# Fitting an antibody to a stress responsive A/B barrel domain

The surface this antibody covers is mostly helical, with a stretch of strand and some loop at one edge, and it mixes polar side chains with greasy ones. It belongs to a stress responsive A/B barrel domain from Streptomycetaceae.

Target sequence: MIRNIVFFKLNDGVTAENPDVAAGVELVEALEKEIPEIRQWEFGGHALDRMPISYDFALNSLFEDVDAFLRFMHHPAHQAVIAHWQTFSSWVVVDMDV

Starting antibody Fv: VH: EVQLVESGGGLIQPGGSLRLSCAASGFTFGNYFMSWVRQAPGKGLEWVSVIQNFGRTEYADSVKGRFTISRDNSKNTLYLQMSSLRAEDTAVYYCARAVWVNLDYWGQGTMVTVSS VL: DIQMTQSPFTLSASVGDRVTITCRASQSIYGFLNWYQQKPGKAPKLLIYAASTLQSGVPSRFSGSESGTDFTLTISSLQPEDFATYYCQQTLEYPWTFGQGTKVEIK

Folding the sequences together gives this model.
């Protein structure tokens, strides 16, 4: 199986209350029901301000295999999420074989 | 408004070196992948190189070891350092912004001519 | 490397015609295919990404479809501004590769 983990960092001066961020959160949350390849989908904002250097959102997702993951990556809904989040954030990714 | 402006093209002899620049504005440059694509006169498009927002690079086999893509996010500028130039490197070189893997905005290009 | 074979190389059509351009990948690319339009002396413009998703600002007469390794760009009713060269590009893996181009000319 493939586990995909993404950490998002908002650009300087952008907060979670920004309407574009709120719309972006809705787009990410909608993917679970739009994309049948998704086996697990957890998305959330940073909750514990223990460290001054942290990311703002995290995604943890699971896919049956590489082929399912590539169909998810190609899906138009997923590409729309990428285009939207690129306007106010950057991110790092780990894809694990589990 | 997104703008990409290439510069640094010109006439150079085989074996020479040249550095192309692409000045970007109208978007958060550091969030995007950036790419160079070239087009020889009267020919099709050929992908040259890409640099990710985290600095990872990839090259076409035809330029690997001779060309170096780089970026300076503090100056909103993309670079292509070309060395060991050959006649077949003669082309218009386009700077392009990538929304992940999709080249959604292109500059107007700068011409590189390699001839003896 | 993934080869993209585009056809036809040249196409003559009249305003109002339905135009179809085909691109074939040498292997499965999972819909990682873009279409670009290039007018003479101009930079390419992204029309379609992810095989079938229309880029913002592109007229709805353009559409893309896929079947296996075959990809199709369709212009439902050709307009005067659509005379250009069209390129497909795979983006599944590096090196990203383009088709050879299809020049669409007025009859």
């Amino acid at each position: 199986m493939i586990r995909n983990i993404v950490f998002f960092k908002l650009n300087d001066g952008v907060t979670a209350e920004n309407p574009d961020v709120a719309a972006g959160v809705e787009l990410v949350e909608a993917l679970e029901k739009e994309i049948p390849e998704i086996r697990q989908w957890e998305f959330g904002g940073h909750a514990l301000d223990r460290m001054p250097i942290s990311y703002d959102f995290a995604l943890n997702s699971l896919f049956e295999d590489v082929d399912a993951f590539l169909r998810f990556m190609h899906h138009p809904a997923h590409q729309a999420v990428i285009a939207h989040w690129q306007t106010f954030s950057s991110w790092v990714v780990v894809d694990m074989d589990v | 408004e997104v703008q990409l402006v290439e510069s640094g093209g010109g006439l150079i002899q085989p074996g020479g070196s040249l550095r192309l620049s692409c000045a970007a504005s109208g978007f958060t440059f550091g969030n995007y992948f950036m790419s160079w694509v070239r087009q020889a006169p009267g020919k099709g498009l050929e992908w040259v190189s890409v640099i990710q927002n985290f600095g990872r690079t990839e090259y076409a086999d035809s330029v690997k070891g001779r060309f170096t893509i780089s970026r300076d996010n503090s100056k909103n500028t993309l670079y292509l350092q070309m060395s060991s130039l050959r006649a077949e490197d003669t082309a218009v070189y386009y700077c392009a912004r990538a929304v992940w893997v999709n080249l959604d905005y292109w500059g107007q290009g700068t011409m590189v001519t390699v001839s003896s | 490397d993934i080869q993209m074979t585009q056809s036809p190389f040249t196409l003559s059509a009249s305003v109002g015609d339905r135009v179809t351009i085909t691109c074939r990948a040498s292997q499965s690319i999972y819909g990682f295919l873009n279409w670009y339009q290039q007018k003479p002396g101009k930079a390419p413009k992204l029309l379609i990404y992810a095989a079938s998703t229309l880029q913002s600002g592109v007229p709805s007469r353009f559409s893309g479809s896929e079947s296996g390794t075959d990809f199709t760009l369709t212009i439902s009713s050709l307009q005067p501004e659509d005379f250009a060269t069209y390129y497909c590009q795979q983006t599944l893996e590096y090196p990203w590769t383009f088709g050879q181009g299809t020049k669409v000319e007025i009859k």

The structures here are computed, and every verdict on binding is a prediction drawn from a modelled interface, with nothing measured.

HC and LC mark the antibody's heavy and light chains, each numbered sequentially, and residues without either label belong to the target. Each mutant is built on and compared with the parent, the best design so far.

## 1. HC Val99Ile and LC Tyr30His

Q: How would you characterise binding after HC Val99Ile with LC Tyr30His?

A: Essentially unchanged, by prediction, so the parent stays. In CDR-H3, isoleucine rests against Ala83 just as valine does. In CDR-L1, the shorter histidine keeps tyrosine's contact with Leu70 but gives up its hydrogen bond and packing with Asp67. LC Ala50 gains contact with His74, which may compensate.

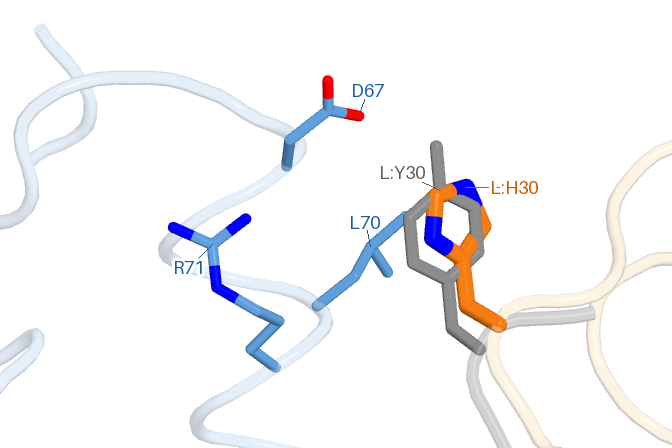
LC Tyr30His beside Asp67, Leu70 and Arg71, with the old side chain gray, the new one orange and target residues blue. Throughout, dashed lines are the polar contacts of just the one model drawn; the description keeps to bonds found in a majority of the models.

## 2. HC Asn31Glu and Tyr32Phe

Q: If we introduce HC Asn31Glu and Tyr32Phe, should we expect improvement?

A: No, expect a steep decline. In the parent's CDR-H1, HC Asn31 hydrogen bonds to Asn11 and Gln86, while HC Tyr32 leans on Gln86. The mutant has no reliable docked position. A longer, charged glutamate may disrupt that polar network, though the lost tyrosine hydroxyl could matter too.

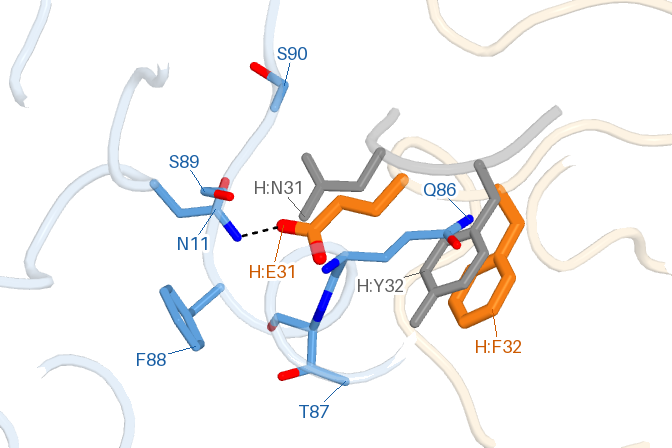
HC Asn31Glu and Tyr32Phe near Asn11 and the stretch from Gln86 to Ser90.

## 3. HC Thr28Asn, Tyr32Asn, Val99Leu and LC Ala50Leu

Q: Could HC Thr28Asn, Tyr32Asn and Val99Leu with LC Ala50Leu cost the binder some grip?

A: Yes, the predicted grip loosens drastically, and the complex can no longer be modelled with confidence. The swaps remove the ring beside Gln86 and add bulk facing Ala83 and His74, where the backbone of LC Ala50 forms a hydrogen bond. Crowding is plausible, but no single swap can be blamed.

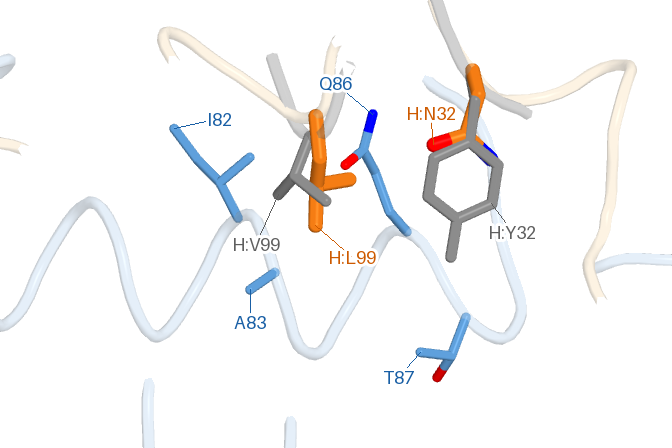
HC Val99Leu and Tyr32Asn overlaid on the parent's pose, near Ile82, Ala83, Gln86 and Thr87.

## 4. HC Thr28Tyr, Asn31Arg, Tyr32Arg and LC Leu92Pro

Q: What verdict would you give HC Thr28Tyr, Asn31Arg and Tyr32Arg with LC Leu92Pro?

A: Strongly unfavourable; predicted binding falls and the docking becomes uncertain. Long, positive side chains replace the residues that meet the uncharged Asn11 and Gln86. In CDR-L3, proline replaces the leucine lying against Leu70, so both ends of the interface are probably disturbed.

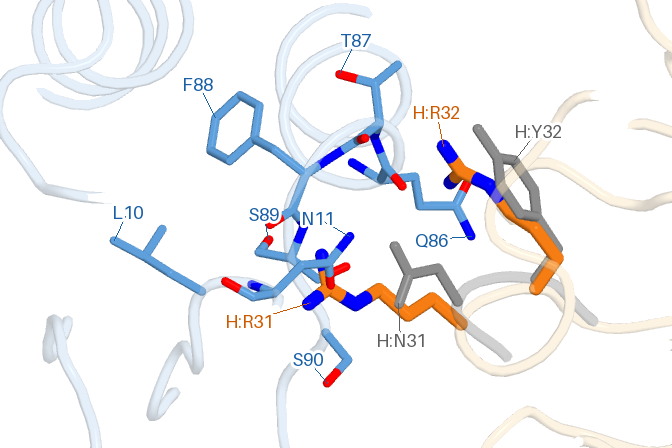
HC Asn31Arg and Tyr32Arg placed on the parent's pose, near Leu10, Asn11 and Gln86 through Ser90.

## 5. LC Tyr30Gly, Gly31Ser, Phe32Tyr and Ala50Ser

Q: How does binding fare with LC Tyr30Gly, Gly31Ser, Phe32Tyr and Ala50Ser?

A: It is predicted to be severely impaired, with no dependable pose. Glycine removes the ring that covers Asp67 and Leu70. The other swaps add hydroxyls around His74, where the parent uses backbone hydrogen bonds and a phenylalanine that also reaches Met73. Either disturbance could be responsible.

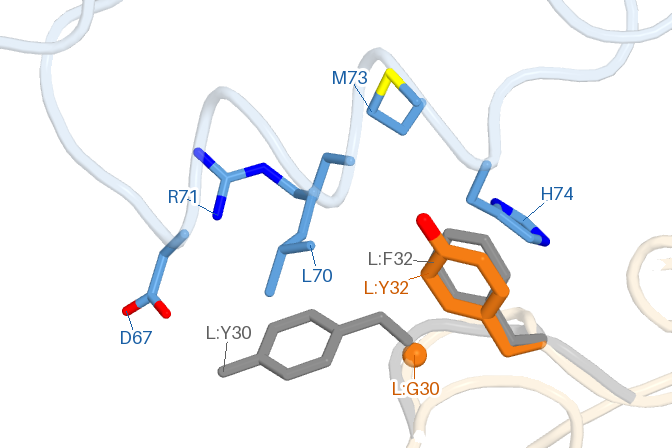
LC Phe32Tyr and Tyr30Gly overlaid on the parent's pose, facing Asp67, Leu70, Arg71, Met73 and His74.

## 6. HC Thr28Ile

Q: Should we expect HC Thr28Ile to improve the binder?

A: Yes, improvement is expected, and this mutant becomes the parent. Threonine at this CDR-H1 position only grazes Asn11 and Thr87, whereas isoleucine settles against Asn11. The larger nonpolar side chain probably fills a gap, showing that even a polar target residue can offer a packing surface.

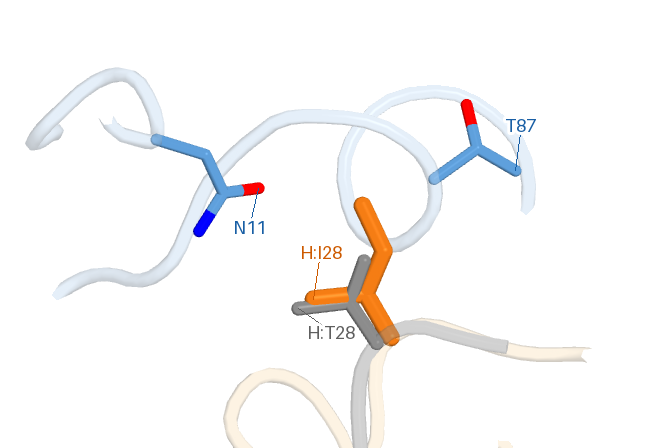
HC Thr28Ile next to Asn11 and Thr87.

## 7. HC Trp100Phe

Q: Could HC Trp100Phe cost the binder some of its hold?

A: No, the modelled hold tightens, and the swap is carried forward. Phenylalanine keeps tryptophan's contacts with Met73, Gln79 and Ile82, and its backbone gains a hydrogen bond to Gln86. The smaller ring may let CDR-H3 sit more comfortably on this partly greasy patch.

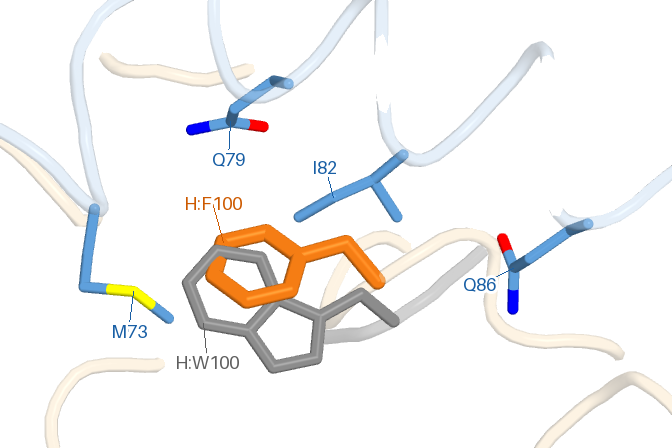
HC Trp100Phe among Met73, Gln79, Ile82 and Gln86.

## 8. HC Phe54Asn and LC Tyr30Lys

Q: What is the verdict on HC Phe54Asn with LC Tyr30Lys?

A: Unfavourable; predicted binding goes down. In CDR-H2, phenylalanine touches Val92 on the strand, but asparagine finds no lasting partner. Lysine forms a salt bridge with Asp67 yet lets go of Leu70, and HC Phe100 loses its bond to Gln86. These losses apparently outweigh the new charge pair.

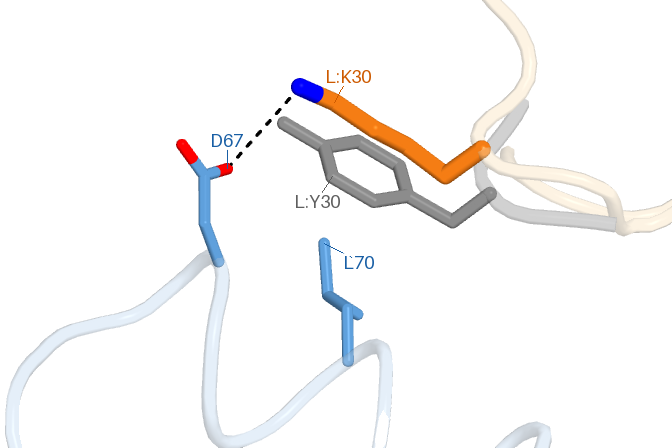
LC Tyr30Lys beside Asp67 and Leu70.

## 9. HC Phe33Asp and LC Tyr30Lys

Q: How would you describe binding after HC Phe33Asp with LC Tyr30Lys?

A: Improved, by prediction, and both swaps enter the parent. This time lysine pairs with Asp67 while staying against Leu70. LC Ala50 gains contact with His74, though HC Phe100 again loses its bond to Gln86. Neither residue at HC 33 steadily touches the target, so any contribution there is probably indirect, and the credit cannot be divided.

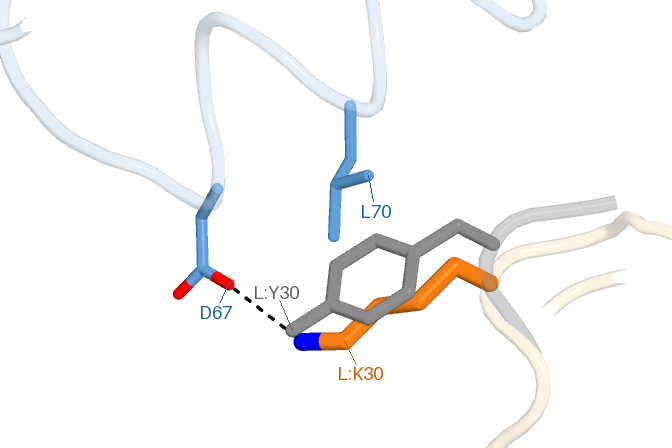
LC Tyr30Lys in this mutant, with Asp67 and Leu70.

## 10. HC Ala98Arg and LC Ala50Lys

Q: If we introduce HC Ala98Arg and LC Ala50Lys, should the binder improve?

A: No, expect a major decline, with no trustworthy model of the complex. HC Ala98 just brushes Gln86, and LC Ala50 sits close against His74, bonding through its backbone. Long, charged side chains may not fit one or both of these spots.

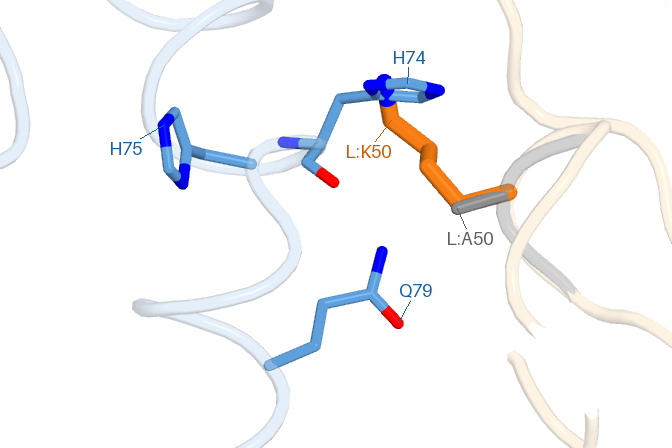
LC Ala50Lys superimposed on the parent's pose, near His74, His75 and Gln79.

## 11. LC Tyr49His

Q: Could LC Tyr49His loosen the binder's grip?

A: No, the predicted grip stays about the same, and the parent is kept. This framework tyrosine lies against Gln79, which the smaller histidine only skims. Full contact here seems to be dispensable.

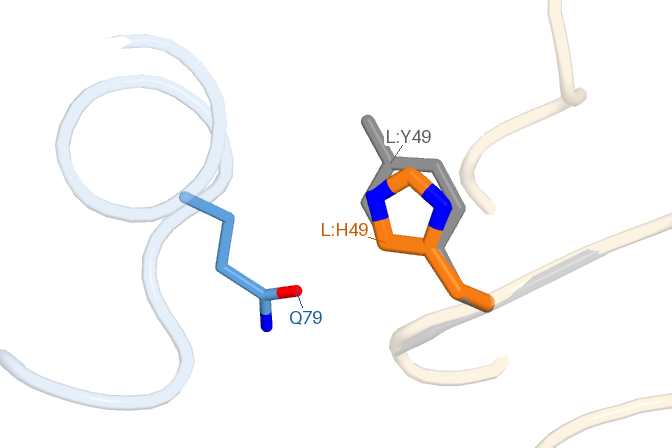
LC Tyr49His beside Gln79.

## 12. HC Asn31Gln, Tyr32Met, Phe54Tyr and LC Gly31Tyr

Q: How would you judge HC Asn31Gln, Tyr32Met and Phe54Tyr with LC Gly31Tyr?

A: Very unfavourably; computed binding drops and no convincing pose emerges. HC Asn31 now reaches Ser89 as well as Asn11 and Gln86, and even glutamine may be too long for that network. The ring beside Gln86 also goes, and a bulky tyrosine replaces the glycine next to His74, leaving several suspects.

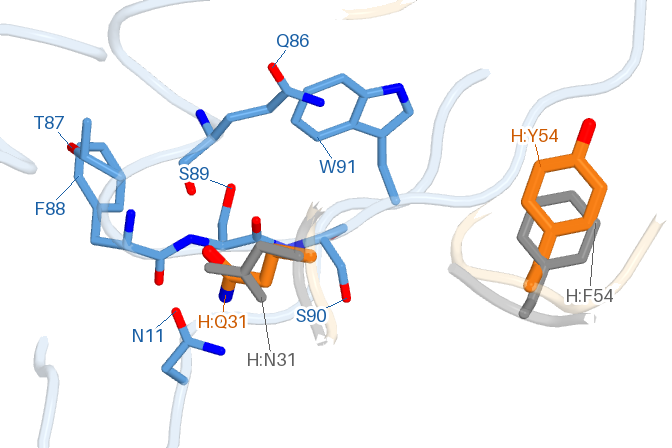
HC Asn31Gln and Phe54Tyr set on the parent's pose, near Asn11 and Gln86 through Trp91.

## 13. HC Ile28Asp and LC Tyr49Val

Q: What is the binding outcome of HC Ile28Asp with LC Tyr49Val?

A: Predicted binding is impaired. Aspartate trades isoleucine's packing for a hydrogen bond to Asn11, and valine scarcely reaches Gln79. His74 loses its bonds to the backbones of LC Gly31 and Ala50, gaining one to LC Lys30. The result fits a preference for nonpolar bulk at HC 28, although valine may share the blame.

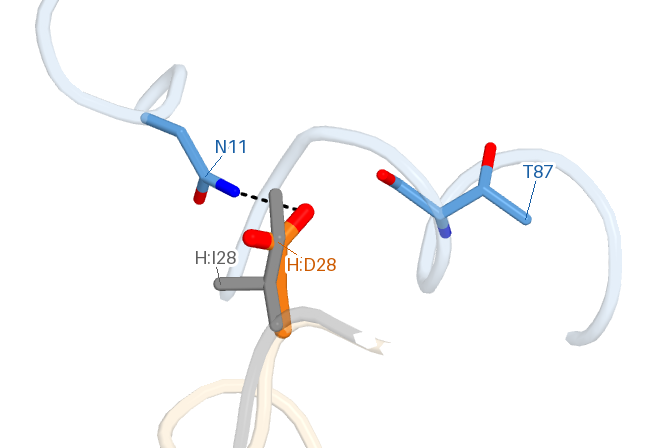
HC Ile28Asp next to Asn11 and Thr87.

## 14. HC Phe54Leu

Q: Would we expect HC Phe54Leu to make a better binder?

A: No, expect no meaningful change, so phenylalanine stays. In this parent the ring makes only glancing contact with Trp91, while leucine rests on Val92. Either hydrophobic side chain seems adequate for the strand.

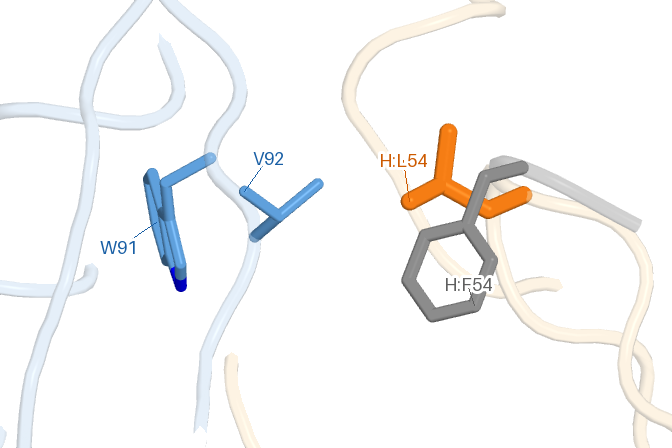
HC Phe54Leu by Trp91 and Val92.

## 15. LC Thr53Tyr

Q: Might LC Thr53Tyr cost the binder some grip?

A: No, the modelled grip is much as before, and the swap is not kept. In CDR-L2, tyrosine lies against Pro76, which threonine hardly reaches. Aromatic rings often pair well with proline, but this added contact brings no clear benefit.

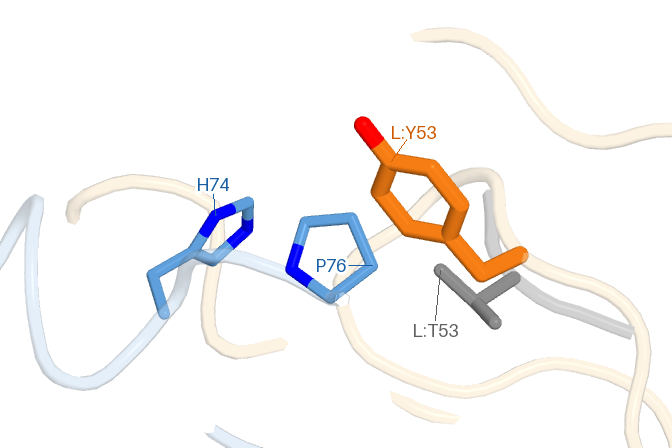
LC Thr53Tyr near His74 and Pro76.

## 16. HC Tyr32Thr, Val99Asn and LC Phe32Leu, Tyr49Asn

Q: What verdict would you give HC Tyr32Thr and Val99Asn with LC Phe32Leu and Tyr49Asn?

A: Strongly unfavourable; predicted binding collapses and the antibody's placement is unresolved. The swaps strip aromatic rings from Gln86, Gln79 and the Leu70, Met73 and His74 patch, and put a polar group opposite Ala83. Together they probably remove too much packing.

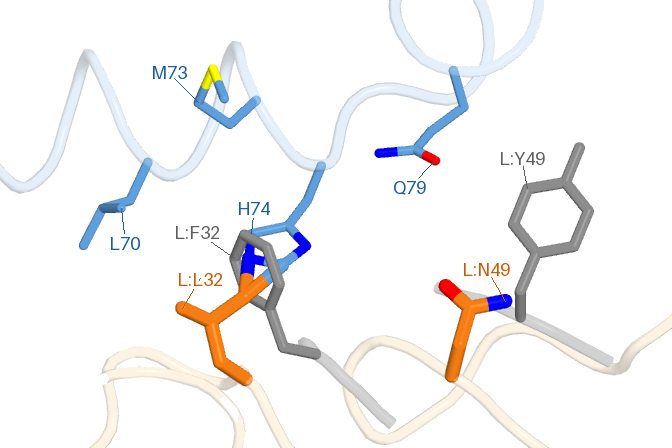
LC Phe32Leu and Tyr49Asn overlaid on the parent's pose, facing Leu70, Met73, His74 and Gln79.

## 17. LC Lys30Tyr, Phe32Ala, Tyr49His and Thr91Asn

Q: How would you characterise binding after LC Lys30Tyr, Phe32Ala, Tyr49His and Thr91Asn?

A: Improved in the prediction, making this the new parent. Tyrosine replaces the salt bridge with a hydrogen bond to Asp67 and spreads across Asp67, Leu70 and Arg71. Alanine keeps only the His74 contact, histidine rests on Gln79, and asparagine lightly touches His74.

LC Gly31 and Ala50 release His74, while HC Phe100 gains contact with it and recovers the bond to Gln86. Shrinking LC 32 may make room for this rearrangement, but no swap is isolated.

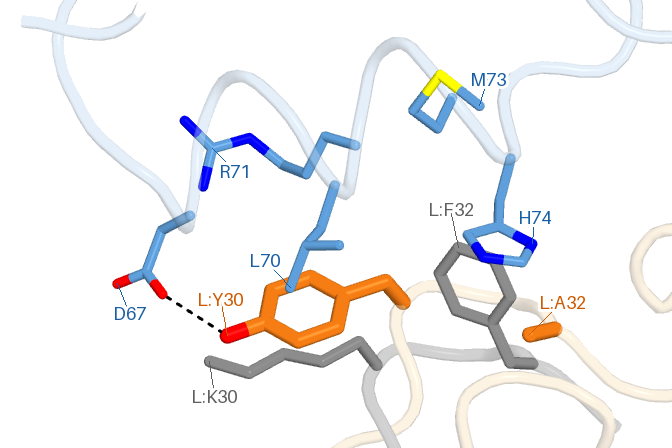
LC Lys30Tyr and Phe32Ala along Asp67, Leu70, Arg71, Met73 and His74.

## 18. LC Tyr30Arg

Q: If we introduce LC Tyr30Arg, should we expect improvement?

A: No, expect a decline, so tyrosine stays. Arginine forms a salt bridge with Asp67 but abandons the packing across Asp67, Leu70 and Arg71, and HC Phe100 loses its bond to Gln86. As with lysine in mutant 8, charge pairing seems insufficient without the Leu70 contact.

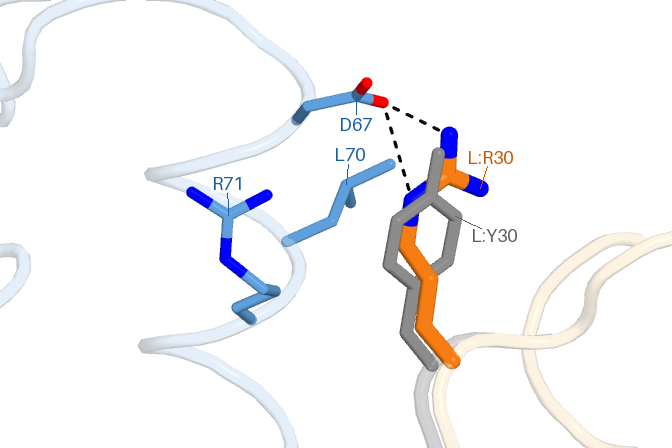
LC Tyr30Arg beside Asp67, Leu70 and Arg71.

## What this target wants

The best design is mutant 17, predicted to bind far better than the start, with a confidently modelled interface. It carries HC Thr28Ile, Phe33Asp and Trp100Phe, plus LC Phe32Ala, Tyr49His and Thr91Asn. LC 30 is back to its original tyrosine.

Final sequence: VH: EVQLVESGGGLIQPGGSLRLSCAASGFIFGNYDMSWVRQAPGKGLEWVSVIQNFGRTEYADSVKGRFTISRDNSKNTLYLQMSSLRAEDTAVYYCARAVFVNLDYWGQGTMVTVSS VL: DIQMTQSPFTLSASVGDRVTITCRASQSIYGALNWYQQKPGKAPKLLIHAASTLQSGVPSRFSGSESGTDFTLTISSLQPEDFATYYCQQNLEYPWTFGQGTKVEIK

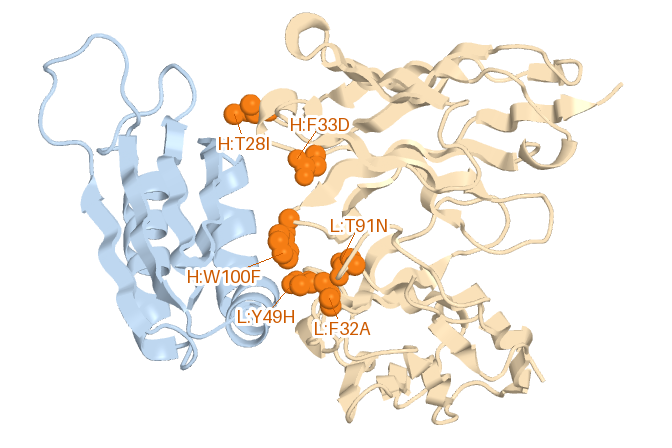
The final complex, with the target pale blue, the binder pale orange and side chains that differ from the start as orange spheres.

The clearest preferences in the predictions are isoleucine at HC 28 against Asn11, and phenylalanine at HC 100 against Met73, His74, Gln79 and Ile82. At LC 30 they favor a side chain that stays on Leu70, with tyrosine also engaging Asp67 and Arg71.

They also favor keeping HC Asn31 and Tyr32 around Asn11, Gln86 and Ser89, and small residues at LC 31 and 50. Every mutant altering these fares much worse, though always with several swaps at once.

Supporting contacts come from hydrophobic residues at HC 54 on the strand, HC 99 on Ala83 and LC 92 on Leu70, and from the hydrogen bond between HC Asn102 and Gln79. LC 49 accepts tyrosine or histidine, and LC 32 can be as small as alanine in the final setting.

The predictions argue against crowding long, charged side chains around Gln86 and His74, and against giving up good packing just to gain a salt bridge or hydrogen bond.